# Substitutions in a nanobody designed against Antitoxin

The target, Antitoxin (possibly a single domain of it): MKKIKGIEINPKIMFGKPVIAGTRIPVYLILDLLADGITRKEIIQDYYPSLTEEDVNAALKYGAKVIQNEEIKFVEKPEKSRIASL

The starting nanobody, numbered sequentially along its chain: QVQLVESGGGSVQAGGSLRLSCAASGSTDRIEDSGWFRQAPGKEREGVAALFTKPGAAYYANSVKGRFTVSLDNAKNTVYLQMNSLKPEDTALYYCAADENFRHPASSADEFEYWGQGTQVTVSA

Predicted complex (target, then binder):
């Protein structure tokens, strides 16, 4: 199973929440902006100019991967590994 | 240069409330994120709350979620930490921190550019 590229999980960054690698920007902040109708281009131009479109896409891919894994865990099994295989 | 000054610390009984202030001065228009940290004696400094100025999103450590609220007064360049339902475990020296950049060195996850001097919060049983 491949790691989620471009995402960092570190207990010392943002309370251990997933962030864009090399930043303090949490993945779900990006997802919330997208859900509010803010485009990838606007996120980069108007919010976080140091991000790339690849960073925003990494946040989306991470969200999709987490949902896929959470459905399995949510059904009945104890969590064997931490999110994103810390 | 940015200077941060905390205030509002003190002693309170469990269940009480305090509001901490972090007043920023200097070149504050470049600050992109800020946060509150705390350190109890003999423990590592830990993050308590984070604030992203745009879009004004706030995030909290699980240990304080639902009890603490961070807010910003742009006119005063002041970030507040409202602490409710305080517990003895919340006793610590509280610091505010701020940064002009969302990037961090891989080895220094809690390195912010600017730190206040700290304000003591003591919660007695």
């Amino acid at each position: 199973m491949k790691k989620i590229k471009g995402i960092e999980i570190n207990p010392k960054i943002m309370f251990g929440k997933p962030v864009i690698a090399g930043t303090r920007i949490p993945v779900y902040l990006i997802l919330d902006l997208l859900a509010d109708g803010i485009t990838r281009k606007e996120i980069i131009q108007d919010y976080y100019p140091s991000l790339t479109e690849e960073d925003v896409n990494a946040a989306l891919k991470y969200g999709a991967k987490v949902i896929q894994n959470e459905e399995i865990k949510f059904v009945e099994k104890p969590e064997k590994s931490r999110i994103a295989s810390l | 240069q940015v200077q941060l000054v905390e205030s509002g610390g003190g002693s309170v009984q469990a269940g009480g409330s305090l509001r901490l202030s972090c007043a920023a001065s200097g070149s504050t228009d470049r600050i992109e994120d800020s946060g509150w940290f705390r350190q109890a004696p003999g423990k590592e400094r830990e993050g308590v709350a984070a604030l992203f100025t745009k879009p004004g999103a706030a995030y909290y450590a699980n240990s304080v979620k639902g009890r603490f609220t961070v807010s910003l007064d742009n006119a005063k360049n002041t970030v507040y930490l409202q602490m409710n339902s305080l517990k003895p475990e919340d006793t610590a020296l509280y610091y505010c921190a701020a940064d002009e950049n969302f990037r961090h060195p891989a080895s220094s996850a809690d390195e912010f550019e600017y730190w206040g001097q700290g304000t003591q919060v003591t919660v007695s049983a």

Nothing was assayed, and every structure and effect on binding below is a model's prediction.

## A57G

A57G seemed to diminish predicted affinity sharply. In the parent, this CDR2 alanine only grazed target L29, yet the glycine variant could not be placed reliably on the target. So marginal a contact hardly explains the loss; glycine may instead have made the loop too flexible.

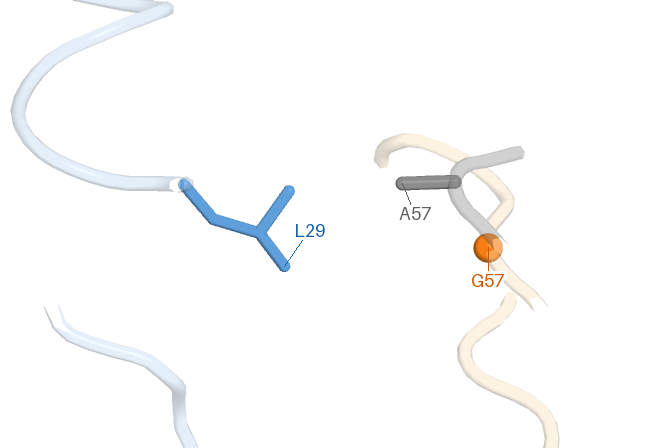
A57G near target L29, with the old residue in gray, the new one in orange and the target in blue. Dashes in these pictures mark polar contacts in a single prediction; the description keeps to bonds found in a majority of the models.

## F52L+F102V+E111D

Against the parent, F52L+F102V+E111D was predicted to make a better binder. In CDR2, leucine kept the phenylalanine's contacts with target M14, P26 and L29 but gave up R24 and I25. In CDR3, V102 preserved the main-chain hydrogen bond to target R24 and the packing against I25 and Y48, while D111, like the glutamate, only brushed R24. Binder Y59 gained target K17 and lost L29, and binder P55 lost target L33.

Smaller hydrophobic side chains may have seated more comfortably, though no single substitution could be credited. This variant became the parent.

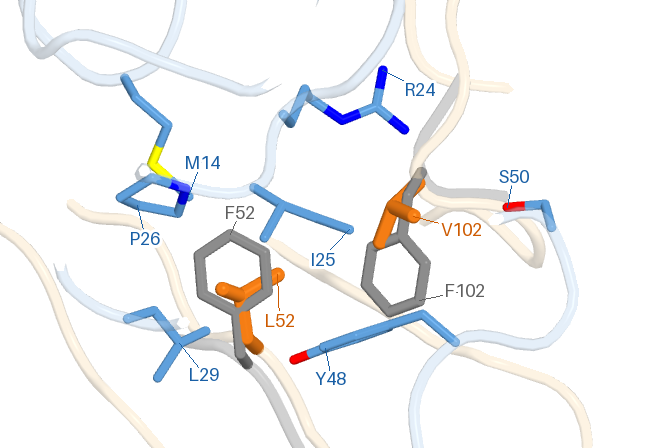
F102V and F52L with target M14, R24, I25, P26, L29, Y48 and S50.

## V102I+R103K+A109I

With V102I+R103K+A109I in CDR3, the binder's modelled hold loosened greatly, and no dependable complex emerged. The parent's R103 had lain against target T23 and S50, hydrogen-bonded to the S50 backbone and formed a salt bridge with D55. Lysine keeps the charge but may not reproduce that network. Added bulk at 102, beside target I25 and Y48, or at 109, against I13, could also have been responsible.

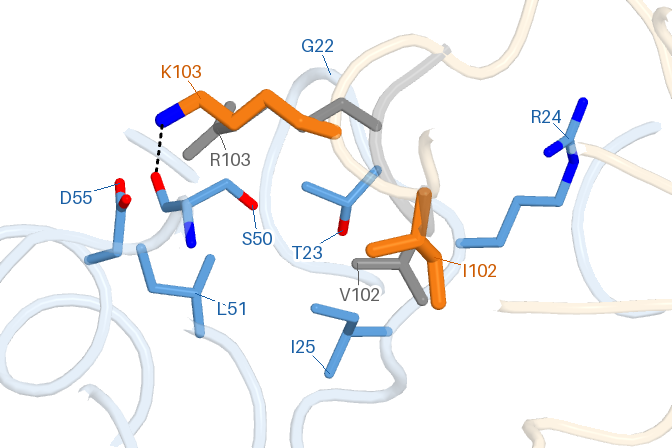
V102I and R103K with target G22, T23, R24, I25, S50, L51 and D55.

## A57L

Swapped into the parent, A57L impaired predicted binding. Leucine made no more of target L29 than alanine had, while binder L52 lost target M14. Binder K65 was no longer close to the like charge of target K17, but any relief was evidently insufficient. The larger side chain perhaps disturbed CDR2 without adding useful packing.

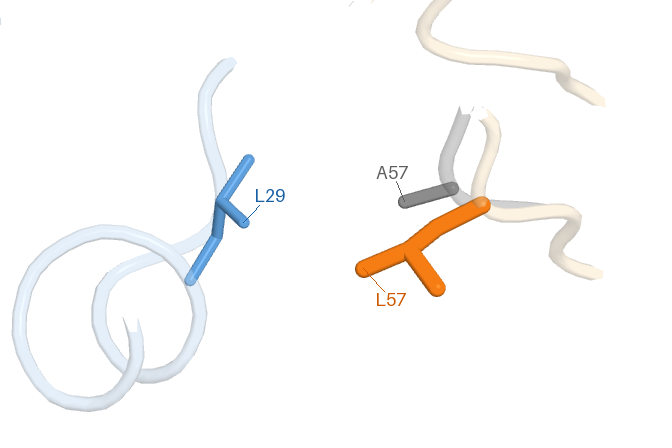
A57L beside target L29.

## A50L+R103H+H104L

A50L+R103H+H104L lowered computed affinity relative to the parent. Binder L50 met the same target residues as alanine, M14 and F15, while L52 lost M14. H103 stayed against target T23 and S50 and hydrogen-bonded to S50, but lacked arginine's bond to the S50 backbone and its salt bridge with D55.

H104 had rested against target I13, G22 and T23, bonding to the backbone of the latter two, whereas L104 merely skimmed G22 and R24. A weakened CDR3 network was a plausible cause, although the substitutions were not separated.

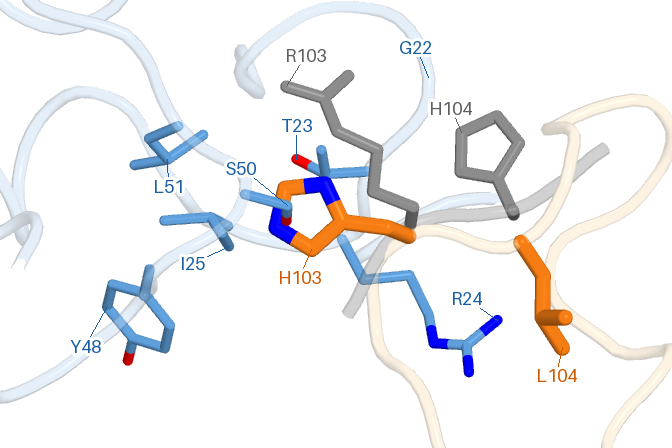
R103H and H104L with target G22, T23, R24, I25, Y48, S50 and L51.

## L52N+Y59L+D99V

L52N+Y59L+D99V appeared to cut predicted affinity severely, leaving the binding mode unresolved. Asparagine put a polar group where leucine had met target M14, P26 and L29. Y59L removed a ring that had spanned target M14, F15, K17, P26 and Y28, and D99V removed the CDR3 carboxylate paired with target R24. Any of these could have been costly.

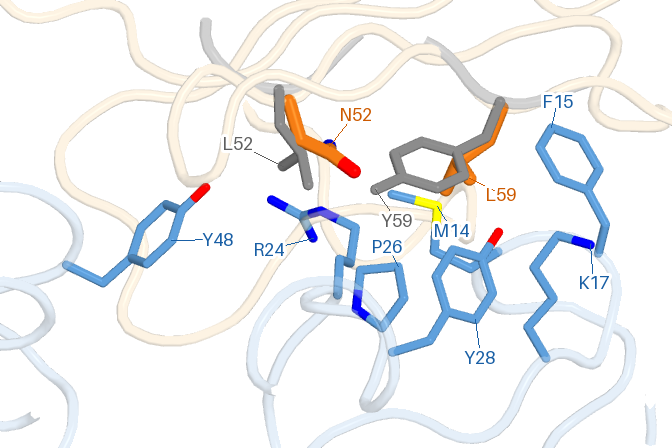
Y59L and L52N laid onto the parent's pose, with target M14, F15, K17, R24, P26, Y28 and Y48.

## D33I

D33I was predicted to improve on the parent. This CDR1 aspartate had formed a salt bridge with target R24, and isoleucine packed against that arginine instead. Binder R103 gained a backbone hydrogen bond to R24 and H104 gained packing against it, although L52 lost target M14.

Arginine offers a long aliphatic stem as well as a charge. With binder D99 already supplying a counter-charge, a hydrophobic neighbor probably served better than another buried carboxylate. D33I was carried forward.

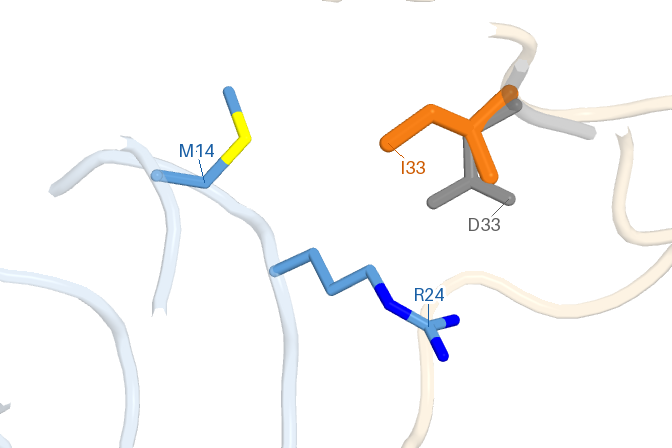
D33I with target M14 and R24.

## E32L+K54M+V102I

With E32L+K54M+V102I present, the binder's computed grip slackened. In CDR1, E32 had lightly touched target Y47, Y48 and P49; leucine only grazed Y47. In CDR2, M54 kept the packing against target Y47 and the backbone bond to Y48 but, lacking lysine's amino group, lost the hydrogen bond to the D46 backbone.

I102 added target T23 to its contacts, binder I33 reached M14, and Y59 bonded to Y28. However, binder P55 lost target Y47, R103 lost its packing on S50, and H104 lost its bond to T23. The losses apparently outweighed the gains.

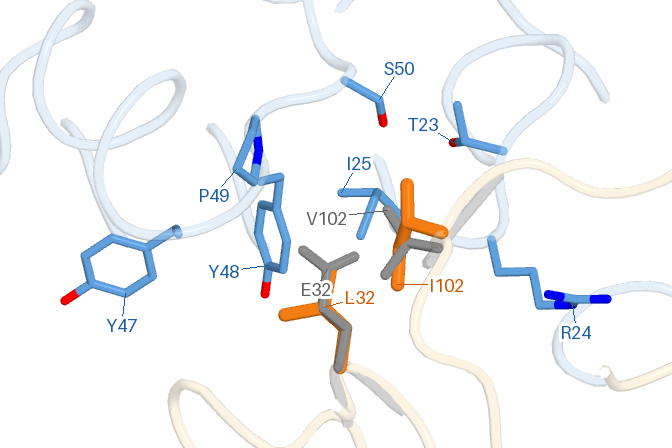
V102I and E32L with target T23, R24, I25, Y47, Y48, P49 and S50.

## R30K

Introduced into the parent, R30K left predicted binding about the same. Neither residue at this CDR1 position made a lasting contact with the target, and the charge was conserved. The parent was retained.

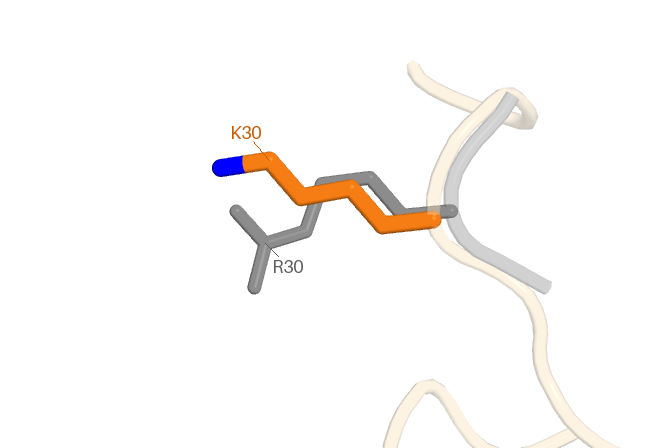
R30K, with no target residue close enough to be drawn.

## N101S+H104L+S107G

N101S+H104L+S107G neither raised nor lowered computed affinity appreciably. S101 kept the backbone bond to target R24 but lost asparagine's bond to S50. This time L104 held the histidine's packing against target I13, G22, T23 and R24 and the main-chain bond to G22, losing the bond to T23. Position 107 stayed clear of the target. Binder R103 lost its T23 packing and R24 bond, and A109 lost target I13.

These contacts seemed dispensable here, and leucine at 104 did not inevitably dislodge the loop. The parent stayed unchanged.

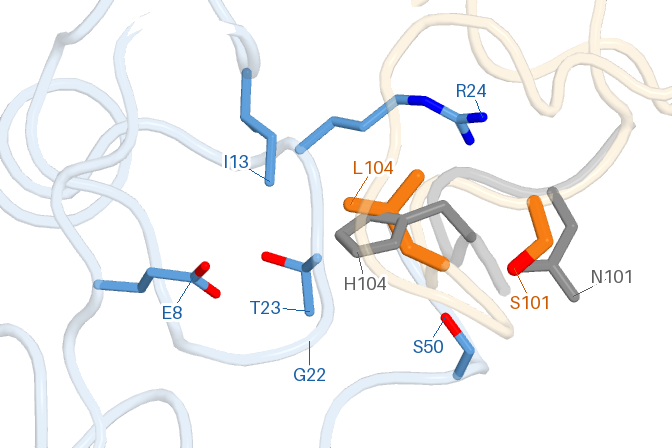
H104L and N101S with target E8, I13, G22, T23, R24 and S50.

## I33M+Y59R+F112I

I33M+Y59R+F112I seemed to erode predicted affinity drastically, and the model settled on no convincing complex. Binder I33 and F112 had both leaned on target R24, so its hydrophobic surroundings were altered in two places. Meanwhile, arginine replaced the tyrosine covering the patch around target M14 and F15. This variant could not distinguish their effects.

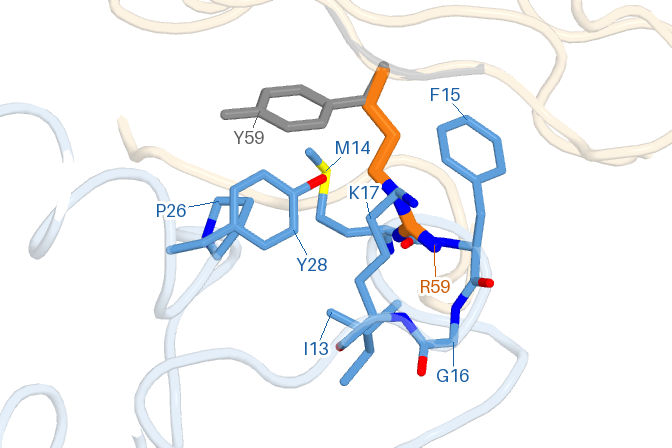
Y59R laid onto the parent's pose, with target I13, M14, F15, G16, K17, P26 and Y28.

## A57S

A57S was predicted to yield a stronger binder than the parent. Serine, like alanine, only skirted target L29, so the contacts did not explain the gain. Taken with the glycine and leucine results, it suggested that this position suits a small side chain, perhaps through its effect on CDR2 shape. The serine variant became the parent.

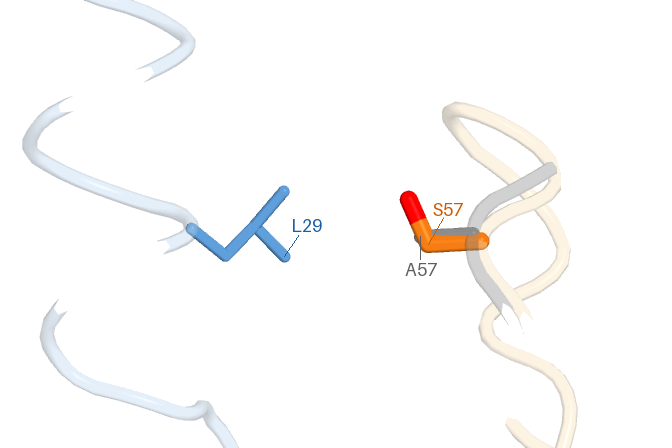
A57S beside target L29.

## P55V+Y59M+A109V

Given P55V+Y59M+A109V, the binder's modelled hold weakened. Each new residue kept its predecessor's target partners: L29, L33 and Y47 for V55; M14, F15, K17, P26 and Y28 for M59; and I13 for V109. Binder E32, I33 and L52 even gained packing against target Y48, M14 and P26, respectively.

However, binder K54 lost its hydrogen bonds to both target D46 and Y48. The neighboring proline may have been holding it in position, though that substitution was not isolated.

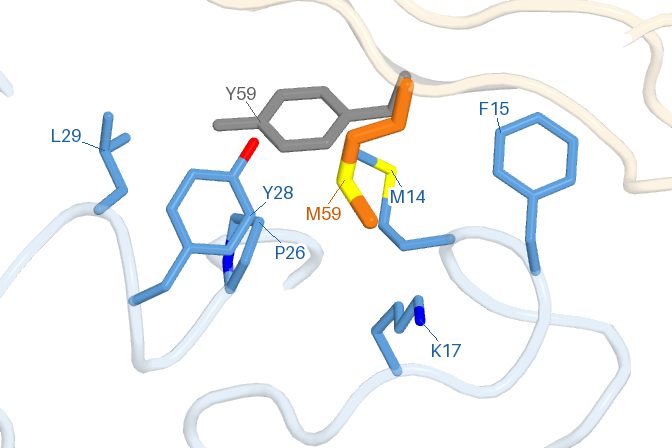
Y59M with target M14, F15, K17, P26, Y28 and L29.

## K54L+R103H+F112D

Placed in the parent, K54L+R103H+F112D badly impaired predicted binding, and no trustworthy arrangement was found. Leucine could not make lysine's side-chain bond to the target D46 backbone, and histidine was a poor substitute for the arginine paired with target D55. Aspartate at 112 offered charge where a ring had rested against target R24. Their individual costs remained unknown.

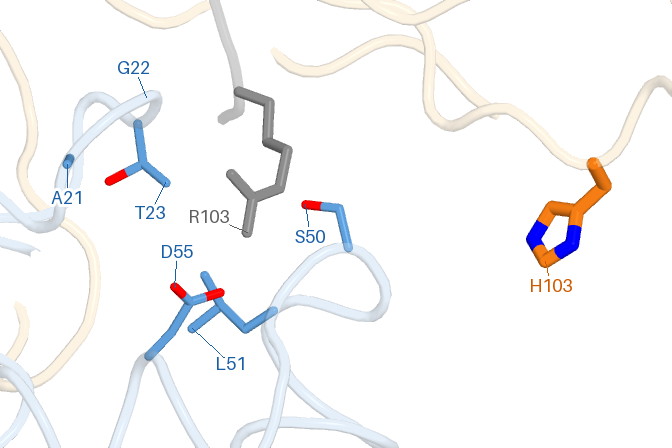
R103H laid onto the parent's pose, with target A21, G22, T23, S50, L51 and D55.

## E32L+S57Q+P105S

E32L+S57Q+P105S left computed affinity far below the parent's. L32 again only grazed target Y47, Q57 brushed Y28 as well as L29, and neither residue at 105 engaged the target steadily. Binder N101 lost its bond to target S50, A109 shifted from I13 to K12, and L52 gained P26.

These modest changes did not account for so large a drop. Bulk at 57 or the loss of a proline restraining CDR3 might have contributed.

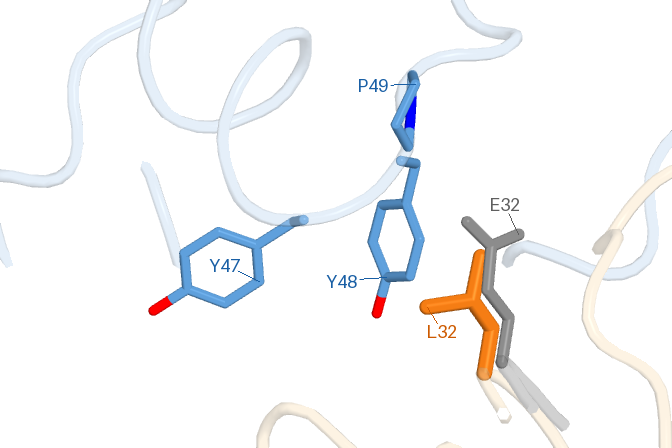
E32L with target Y47, Y48 and P49.

## Y59R

Y59R seemed to diminish predicted affinity steeply, with no reliable placement on the target. Tyrosine had covered a largely hydrophobic surface formed by target M14, F15, P26 and Y28, with K17 alongside. Arginine probably suited that surface poorly and brought a positive charge near K17. This substitution alone may therefore have been enough to undo I33M+Y59R+F112I.

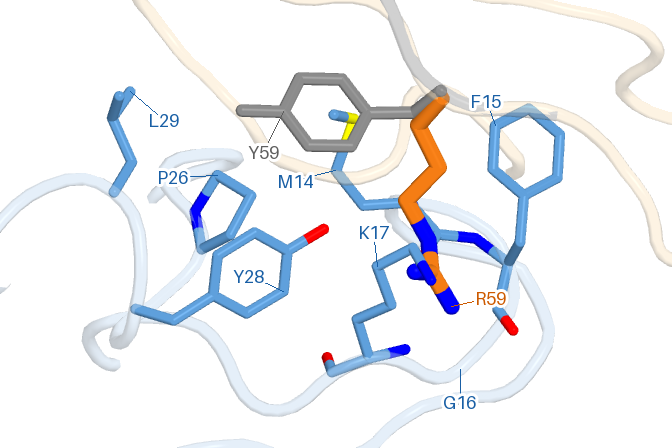
Y59R laid onto the parent's pose, with target M14, F15, G16, K17, P26, Y28 and L29.

## The final design and what the target favors

The best design carried D33I+F52L+A57S+F102V+E111D and was predicted to bind far better than the starting nanobody, with a confidently modelled interface.

Its sequence: QVQLVESGGGSVQAGGSLRLSCAASGSTDRIEISGWFRQAPGKEREGVAALLTKPGSAYYANSVKGRFTVSLDNAKNTVYLQMNSLKPEDTALYYCAADENVRHPASSADDFEYWGQGTQVTVSA

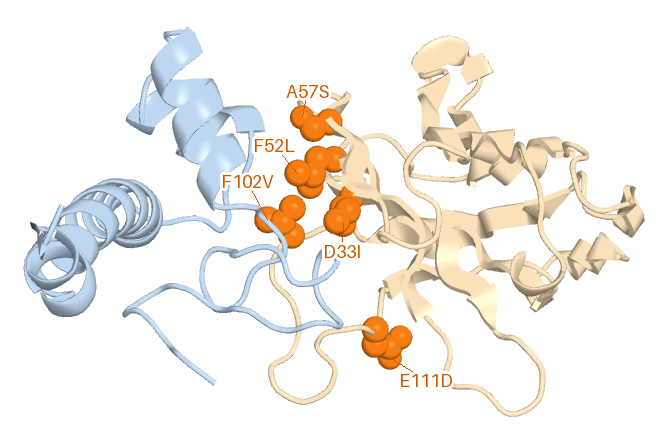
The final complex, with the target in pale blue, the binder in pale orange and side chains that differ from the start as orange spheres.

The predictions favored surrounding target R24 with hydrophobic side chains at binder 33 and 112, a carboxylate at 99, and backbone hydrogen bonds from CDR3. Along that loop, they favored a compact valine at 102 against target I25 and Y48, and arginine at 103 to reach target D55. Position 104 lay against target I13 through hydrophobic packing and G22 through the main chain, and accepted leucine in one setting.

On the patch around target M14 and F15, they favored tyrosine at binder 59, supported by alanines at 50 and 61. Binder K54 and P55 carried the contacts with target D46 to Y48, and serine was the best residue tried at 57.

The clearest things to avoid were arginine at 59 and either glycine or bulk at 57. The predictions also argued against replacing K54, P55, D99 or R103, although that evidence came only from combined substitutions.